# Designing a minibinder against archease

The starting design is a helical minibinder of 92 residues that rests its first and third helices against archease from an unclassified Nitrospira. All structures and binding outcomes here come from computation, not measurement.

Target sequence: MTDDMGKAHRFLDEIVLGDLAFEATGNSVSELFAAAGLAVIEVMADPLTVETNWTKDCFLSESELEDLFFEWLNSIVFIKDVEGVVFHKVHAMVRQDSENNLWHLDATLTGDRVDAARQDLRTDVKAVTKHLFEIRHDESGWYARAVLDL

Starting binder: SRVRRIKRELRRELREIARLFRELEERLDKGDVDEEVKEEIFEAMVELVEKAIDLFFAFAKESGNPKEVFSLRDMLEFMIAIFLELRRRYEQ

This is the structural model for those sequences.
Amino acid sequence: MTDDMGKAHRFLDEIVLGDLAFEATGNSVSELFAAAGLAVIEVMADPLTVETNWTKDCFLSESELEDLFFEWLNSIVFIKDVEGVVFHKVHAMVRQDSENNLWHLDATLTGDRVDAARQDLRTDVKAVTKHLFEIRHDESGWYARAVLDL
Amino acid sequence: SRVRRIKRELRRELREIARLFRELEERLDKGDVDEEVKEEIFEAMVELVEKAIDLFFAFAKESGNPKEVFSLRDMLEFMIAIFLELRRRYEQ
Repeated sequence: MTDDMGKAHRFLDEIVLGDLAFEATGNSVSELFAAAGLAVIEVMADPLTVETNWTKDCFLSESELEDLFFEWLNSIVFIKDVEGVVFHKVHAMVRQDSENNLWHLDATLTGDRVDAARQDLRTDVKAVTKHLFEIRHDESGWYARAVLDL
Repeated sequence: SRVRRIKRELRRELREIARLFRELEERLDKGDVDEEVKEEIFEAMVELVEKAIDLFFAFAKESGNPKEVFSLRDMLEFMIAIFLELRRRYEQ
């Protein structure tokens, strides 16, 4: 059971002690990437308290979908560290380029520079790990699980 | 793959440069008088920026995604600009 009252992601504390795991689902691979991206940004700050004065497009390509998904989630953490931001929302578009044997992501991250006086800052995320990392597609749709190193 | 390894290494260097930027900025803002520590931070940043430039060109040569290349180039240029601004403040 991966849905929680209409959300496309949920957090799992019974799987990993001391770190934070989540599951995400989607009807399309793009929706799965967006749901998982939202999970990562929610760990770091309450999105409702983050303004939208900063935006950045993120472009990634990988030969394997699992690698693209891993790089996507770690890119959110990477951008937070380099740009000094937290996030309000995410948009993701994933496409397969069969002629070049690549998967592509075009994503947009929206948020604002970190400001503890105005934002509900939560937990710093150091990385997304390969521990229990999974993405799959079955008759129920797209599913993923990831563990965040806090 | 080789391109993924290069990208991972480049991103690691950019994160460390960003960390050093924040540390130096905090010390400059506080009026920290320990010039030896600030100089060590500057020297570390120069070495990392030089390494990041080399890694960027290696990545750009191997990448099949021009948008990804341009995004990382823009980020690297932003970091170099901030480094030069912090150096200017430090020399005051």

Binder R4, K7 and R11 form salt bridges with an acidic patch made of target E62, D67 and E71. Binder L14, A18, L72, M75 and M79 cover F78 and V82 on a target helix, while binder N65, K67 and E68 meet the target strand at F59 to S61. Each variant is built on the best design so far, called the baseline.

## 1. L14T and S71N

Together, L14T and S71N are expected to weaken the complex greatly. Binder S71 only grazes target K56 and D57, whereas N71 hydrogen-bonds to S61 and E62 in a shifted pose that loses the R4 to E62 salt bridge. T14 still touches target F78, but offers less hydrophobic surface than leucine. Either mutation could be responsible.

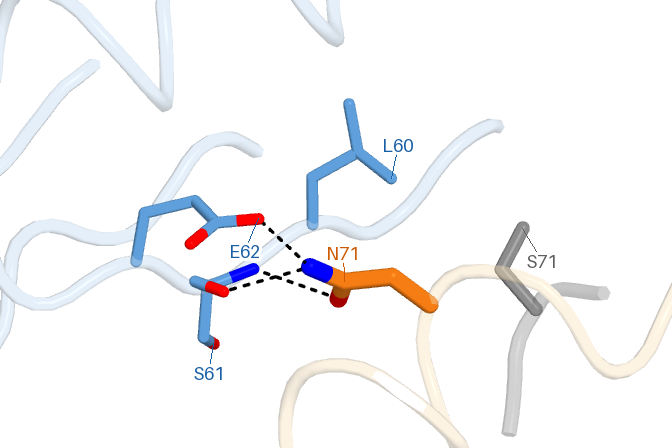
S71N near target L60, S61 and E62, with the old side chain gray, the new one orange and target residues blue. Only one of the repeated predictions is pictured each time, with dashes for its possible hydrogen bonds; only those that persist from model to model count as bonds in the text.

## 2. N65V

Carrying N65V, the binder is predicted to attach far less firmly. Loop residue N65 hydrogen-bonds to target S61, which a valine side chain cannot do. No reliable pose emerges, suggesting that this bond helps position the binder.

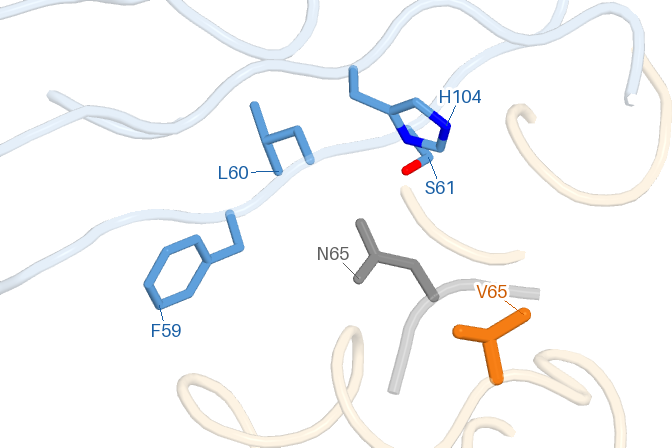
N65V overlaid on the baseline pose, near target F59, L60 and S61.

## 3. R11W, R15W, L72Y and M79L

After R11W, R15W, L72Y and M79L, the predicted affinity is higher, and all four enter the baseline. In helix 1, the tryptophans spread over target N74, S75, V77 and F78. Position 11 gives up its salt bridge to target E71, but as the pose shifts, binder K7 and Y72 take up that glutamate. L79 reaches target F78 as well as V82. Broader hydrophobic cover plausibly helps, though no single mutation can be credited.

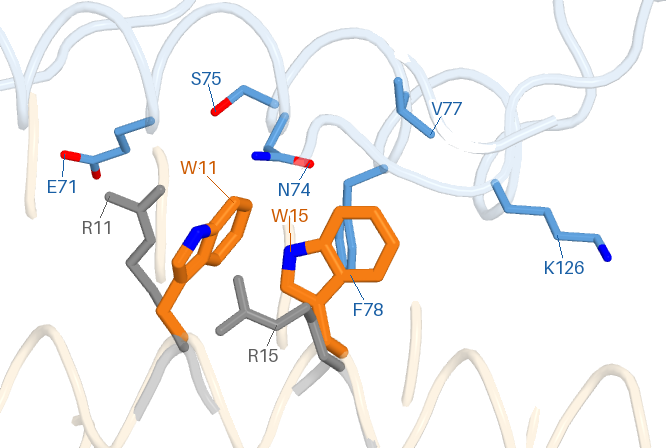
R11W and R15W beside target N74, S75, V77 and F78.

## 4. E9A and N65L

If E9A and N65L are introduced, binding is predicted to weaken sharply, leaving no dependable pose. Binder E9 has no steady target contact, so suspicion falls on losing the hydrogen bond from N65 to target S61.

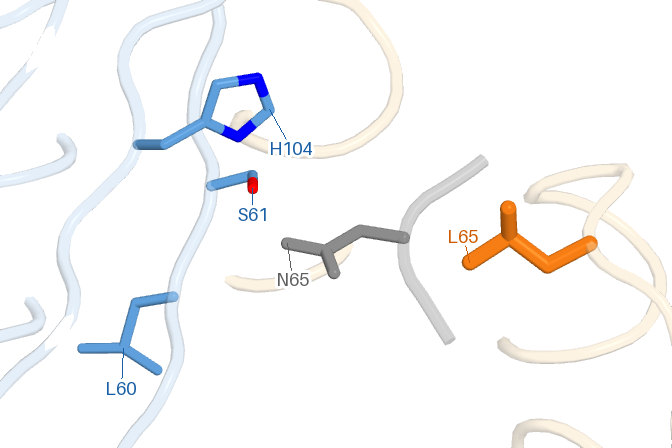
N65L overlaid on the baseline pose, near target L60, S61 and H104.

## 5. S71T

Next to the baseline, the S71T variant is predicted to bind better, and it becomes the new baseline. Both serine and threonine at this helix 3 position hydrogen-bond to the backbone of target F59, so the contacts do not explain the gain. The extra methyl group may make for a snugger fit.

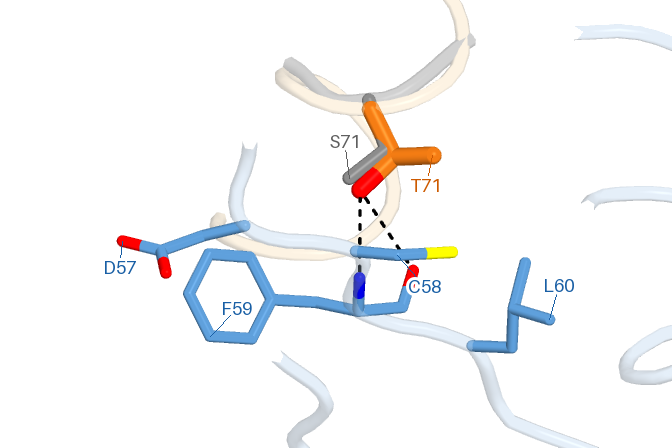
S71T beside target C58, F59 and L60.

## 6. R4K, R22Q, N65L and I82K

The combination of R4K, R22Q, N65L and I82K is expected to weaken the complex severely. The pose shifts, and four interactions go: salt bridges from binder R4 to target D67 and from R22 to D81, the N65 hydrogen bond to S61, and I82's packing against target V82. Their separate costs are unknown.

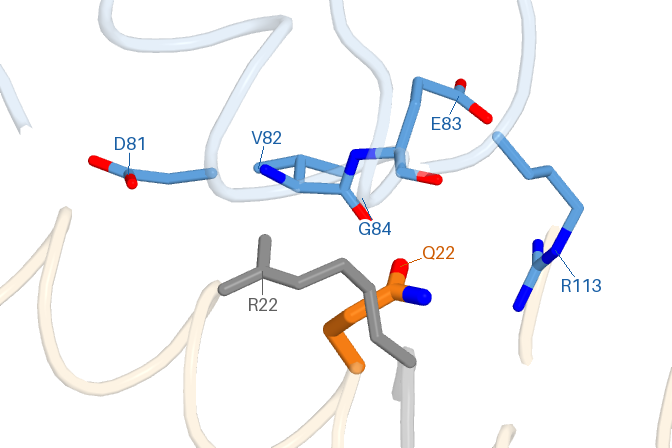
R22Q near target D81, V82 and E83.

## 7. T71W

Carrying T71W, the binder should attach less firmly, according to the model. The tryptophan touches target K56, D57, C58, L60 and I79, but gives up the hydrogen bond to the F59 backbone. A small hydroxyl-bearing residue seems to suit this spot better than a ring that touches more.

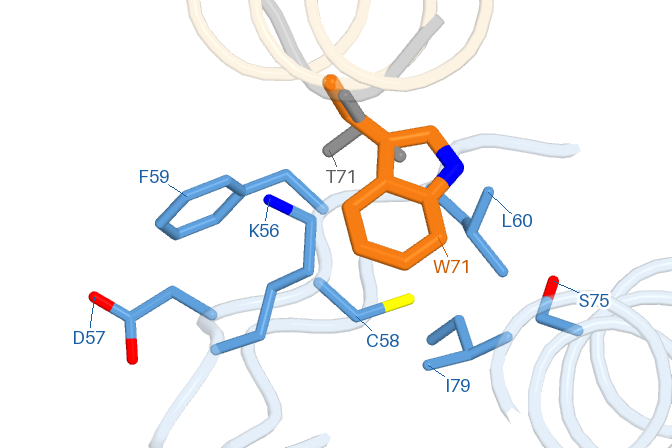
T71W among target K56, D57, C58, L60 and I79.

## 8. K7L

After K7L, the computed affinity is much lower, and the binder cannot be placed with confidence. Binder K7 bridges target E62 and E71 and hydrogen-bonds to the S61 backbone. Leucine can do none of this, so the acidic patch probably needs that positive charge.

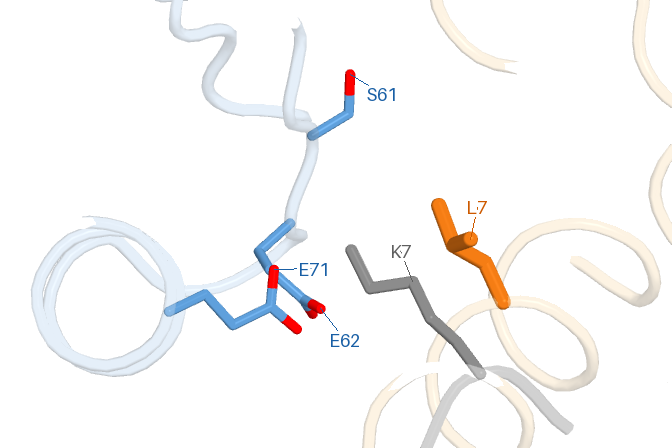
K7L near target S61, E62 and E71.

## 9. R4K

If R4K is introduced alone, predicted binding stays about the same, and the baseline keeps its arginine. Lysine preserves the salt bridge to target D67, so either basic side chain appears to serve. This mutation is therefore unlikely to explain variant 6 by itself.

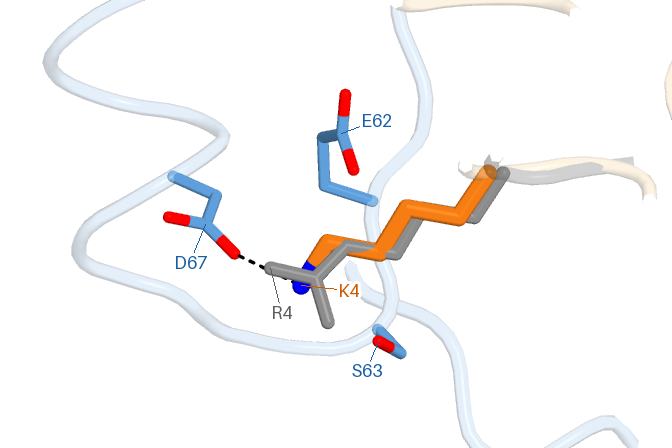
R4K near target E62, S63 and D67.

## 10. L14Y, M75Y, F78L and I82V

The variant with L14Y, M75Y, F78L and I82V is predicted to bind about as well as the baseline, and is not kept. Binder Y14, L78 and V82 retain their predecessors' contacts. Y75 adds a hydrogen bond to target S75 and packing against I79, while binder L79 loses target V82. Gains and losses may cancel.

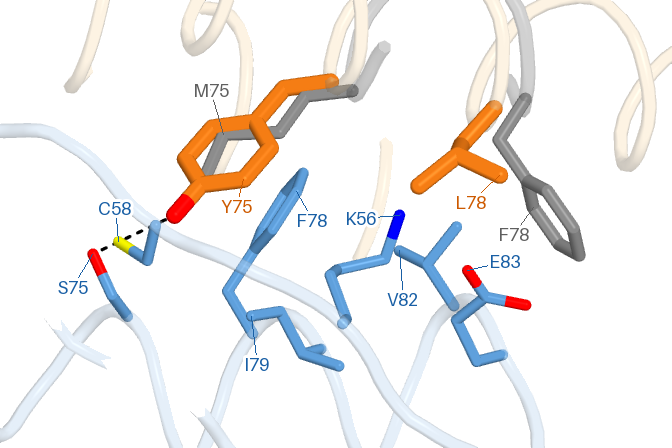
M75Y and F78L near target S75, F78, I79, V82 and E83.

## 11. N65V and K67R

N65V with K67R is expected to leave the complex far weaker, with no trustworthy pose. In the baseline, binder K67 lies against target F59 and pairs with D106. Arginine retains the charge, so N65V, already damaging alone, is the likelier cause.

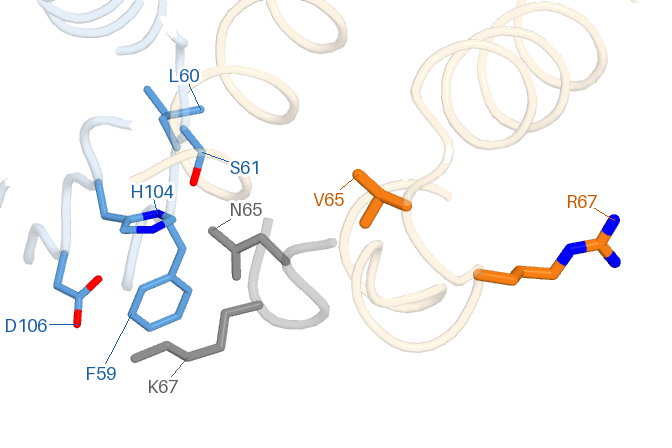
N65V and K67R overlaid on the baseline pose, near target F59, S61 and D106.

## 12. E25R and F78A

Carrying E25R and F78A, the binder is predicted to attach more firmly, and both join the baseline. Binder position 25 makes no steady contact before or after. A78 still touches target V82 but no longer E83, and binder W11 loses target F78. The contacts do not account for the gain; less crowding or a more favorable overall charge might.

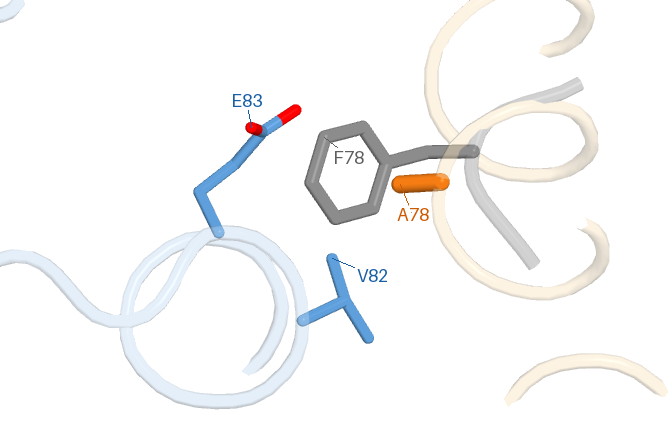
F78A on the binder, beside target V82 and E83.

## 13. R12G and M75F

After R12G and M75F, the predicted affinity is about the same, so the baseline stands. Binder position 12 stays out of steady contact. F75 adds target I79 to its packing on F78, and W11 trades target S75 for F78. Losing R4's salt bridge to D67 and E68's contact with F59 may offset the added packing.

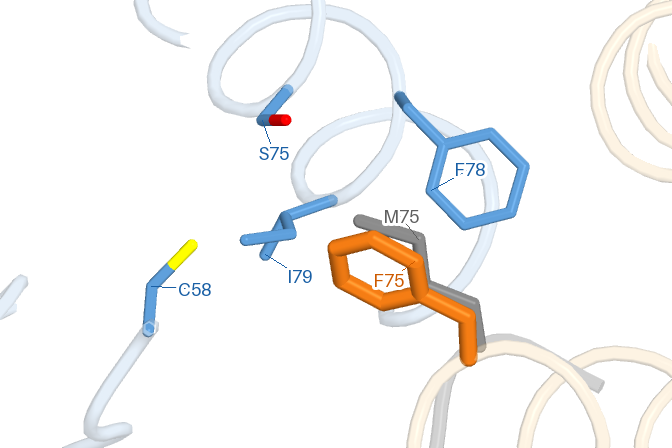
M75F near target S75, F78 and I79.

## 14. R4Y, N65D, E68F and A78E

If R4Y, N65D, E68F and A78E are introduced, predicted binding falls steeply, and no credible pose remains. The mutations remove binder R4's charge beside target D67 and alter both N65 and E68, which hydrogen-bond to target S61. They also add negative charge facing an acidic surface. Any of these changes could contribute.

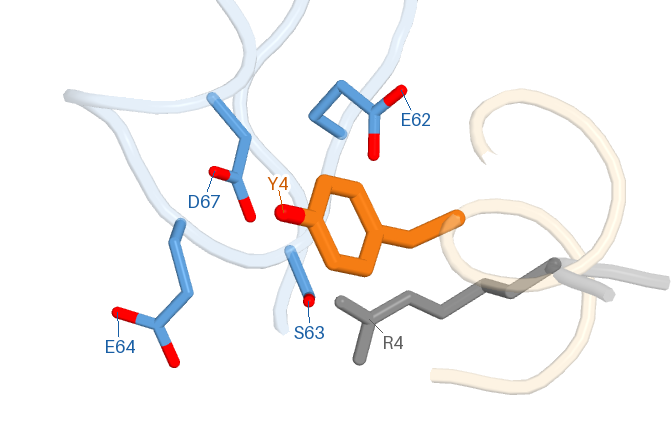
R4Y overlaid on the baseline pose, near target E62, S63 and D67.

## 15. L14M, K67R, A78H and I82V

Compared with the baseline, the variant with L14M, K67R, A78H and I82V binds about equally well in the model, and is set aside. Binder M14, R67 and V82 preserve the earlier contacts, which supports blaming N65V in variant 11. H78 gains a hydrogen bond to target E83, but binder D74 comes close to that same acid and R4 loses its salt bridge.

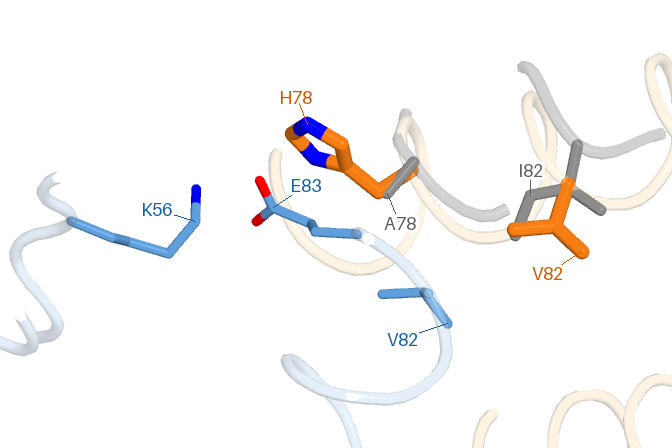
A78H and I82V near target V82 and E83.

## 16. E68P

E68P is expected to leave the complex about as strong, and is not adopted. Proline, in helix 3, keeps contact with target L60 but loses F59 and the hydrogen bond to the S61 backbone. It also removes a negative charge near target E71, which may compensate.

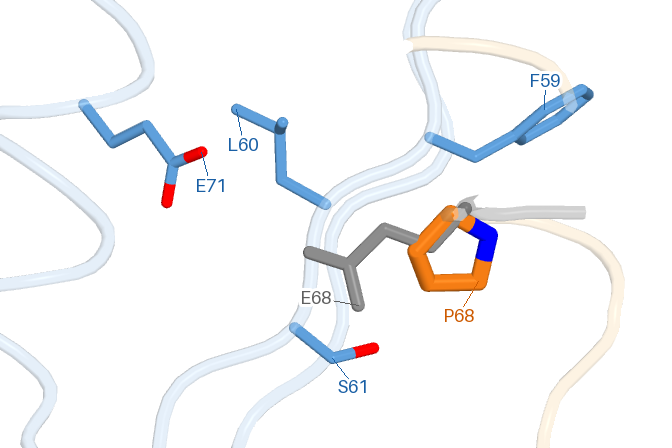
E68P near target F59, L60, S61 and E71.

## The final design and what the target wants

The best design is variant 12, which carries R11W, R15W, E25R, S71T, L72Y, F78A and M79L. It is predicted to bind far better than the starting design, with a confidently modelled interface.

Final binder: SRVRRIKRELWRELWEIARLFRELRERLDKGDVDEEVKEEIFEAMVELVEKAIDLFFAFAKESGNPKEVFTYRDMLEALIAIFLELRRRYEQ

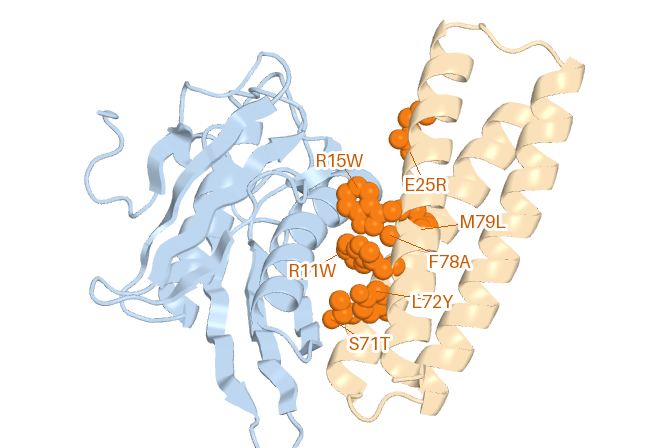
The final complex, with the target pale blue, the binder pale orange and the mutated side chains as orange spheres.

The predictions favor precise polar contacts along the target strand and acidic patch. Binder position 7 is best served by the lysine that meets target E62 and E71, position 65 by asparagine bonding to S61, and position 71 by threonine bonding to the F59 backbone. Lysine or arginine suits positions 4 and 67, facing target D67 and D106.

Over the target helix from N74 to V82, the predictions favor aromatic and hydrophobic cover. W11, W15 and L79 arrive as a group with Y72, which hydrogen-bonds to target E71. Binder positions 14, 75 and 82 tolerate some exchange of hydrophobic or aromatic side chains, and alanine suffices at 78.

The predictions argue against leucine at 7, tryptophan at 71 and replacing N65, since every variant that changes this asparagine fares far worse. Extra contacts are a poor bargain here when they cost one of those polar anchors.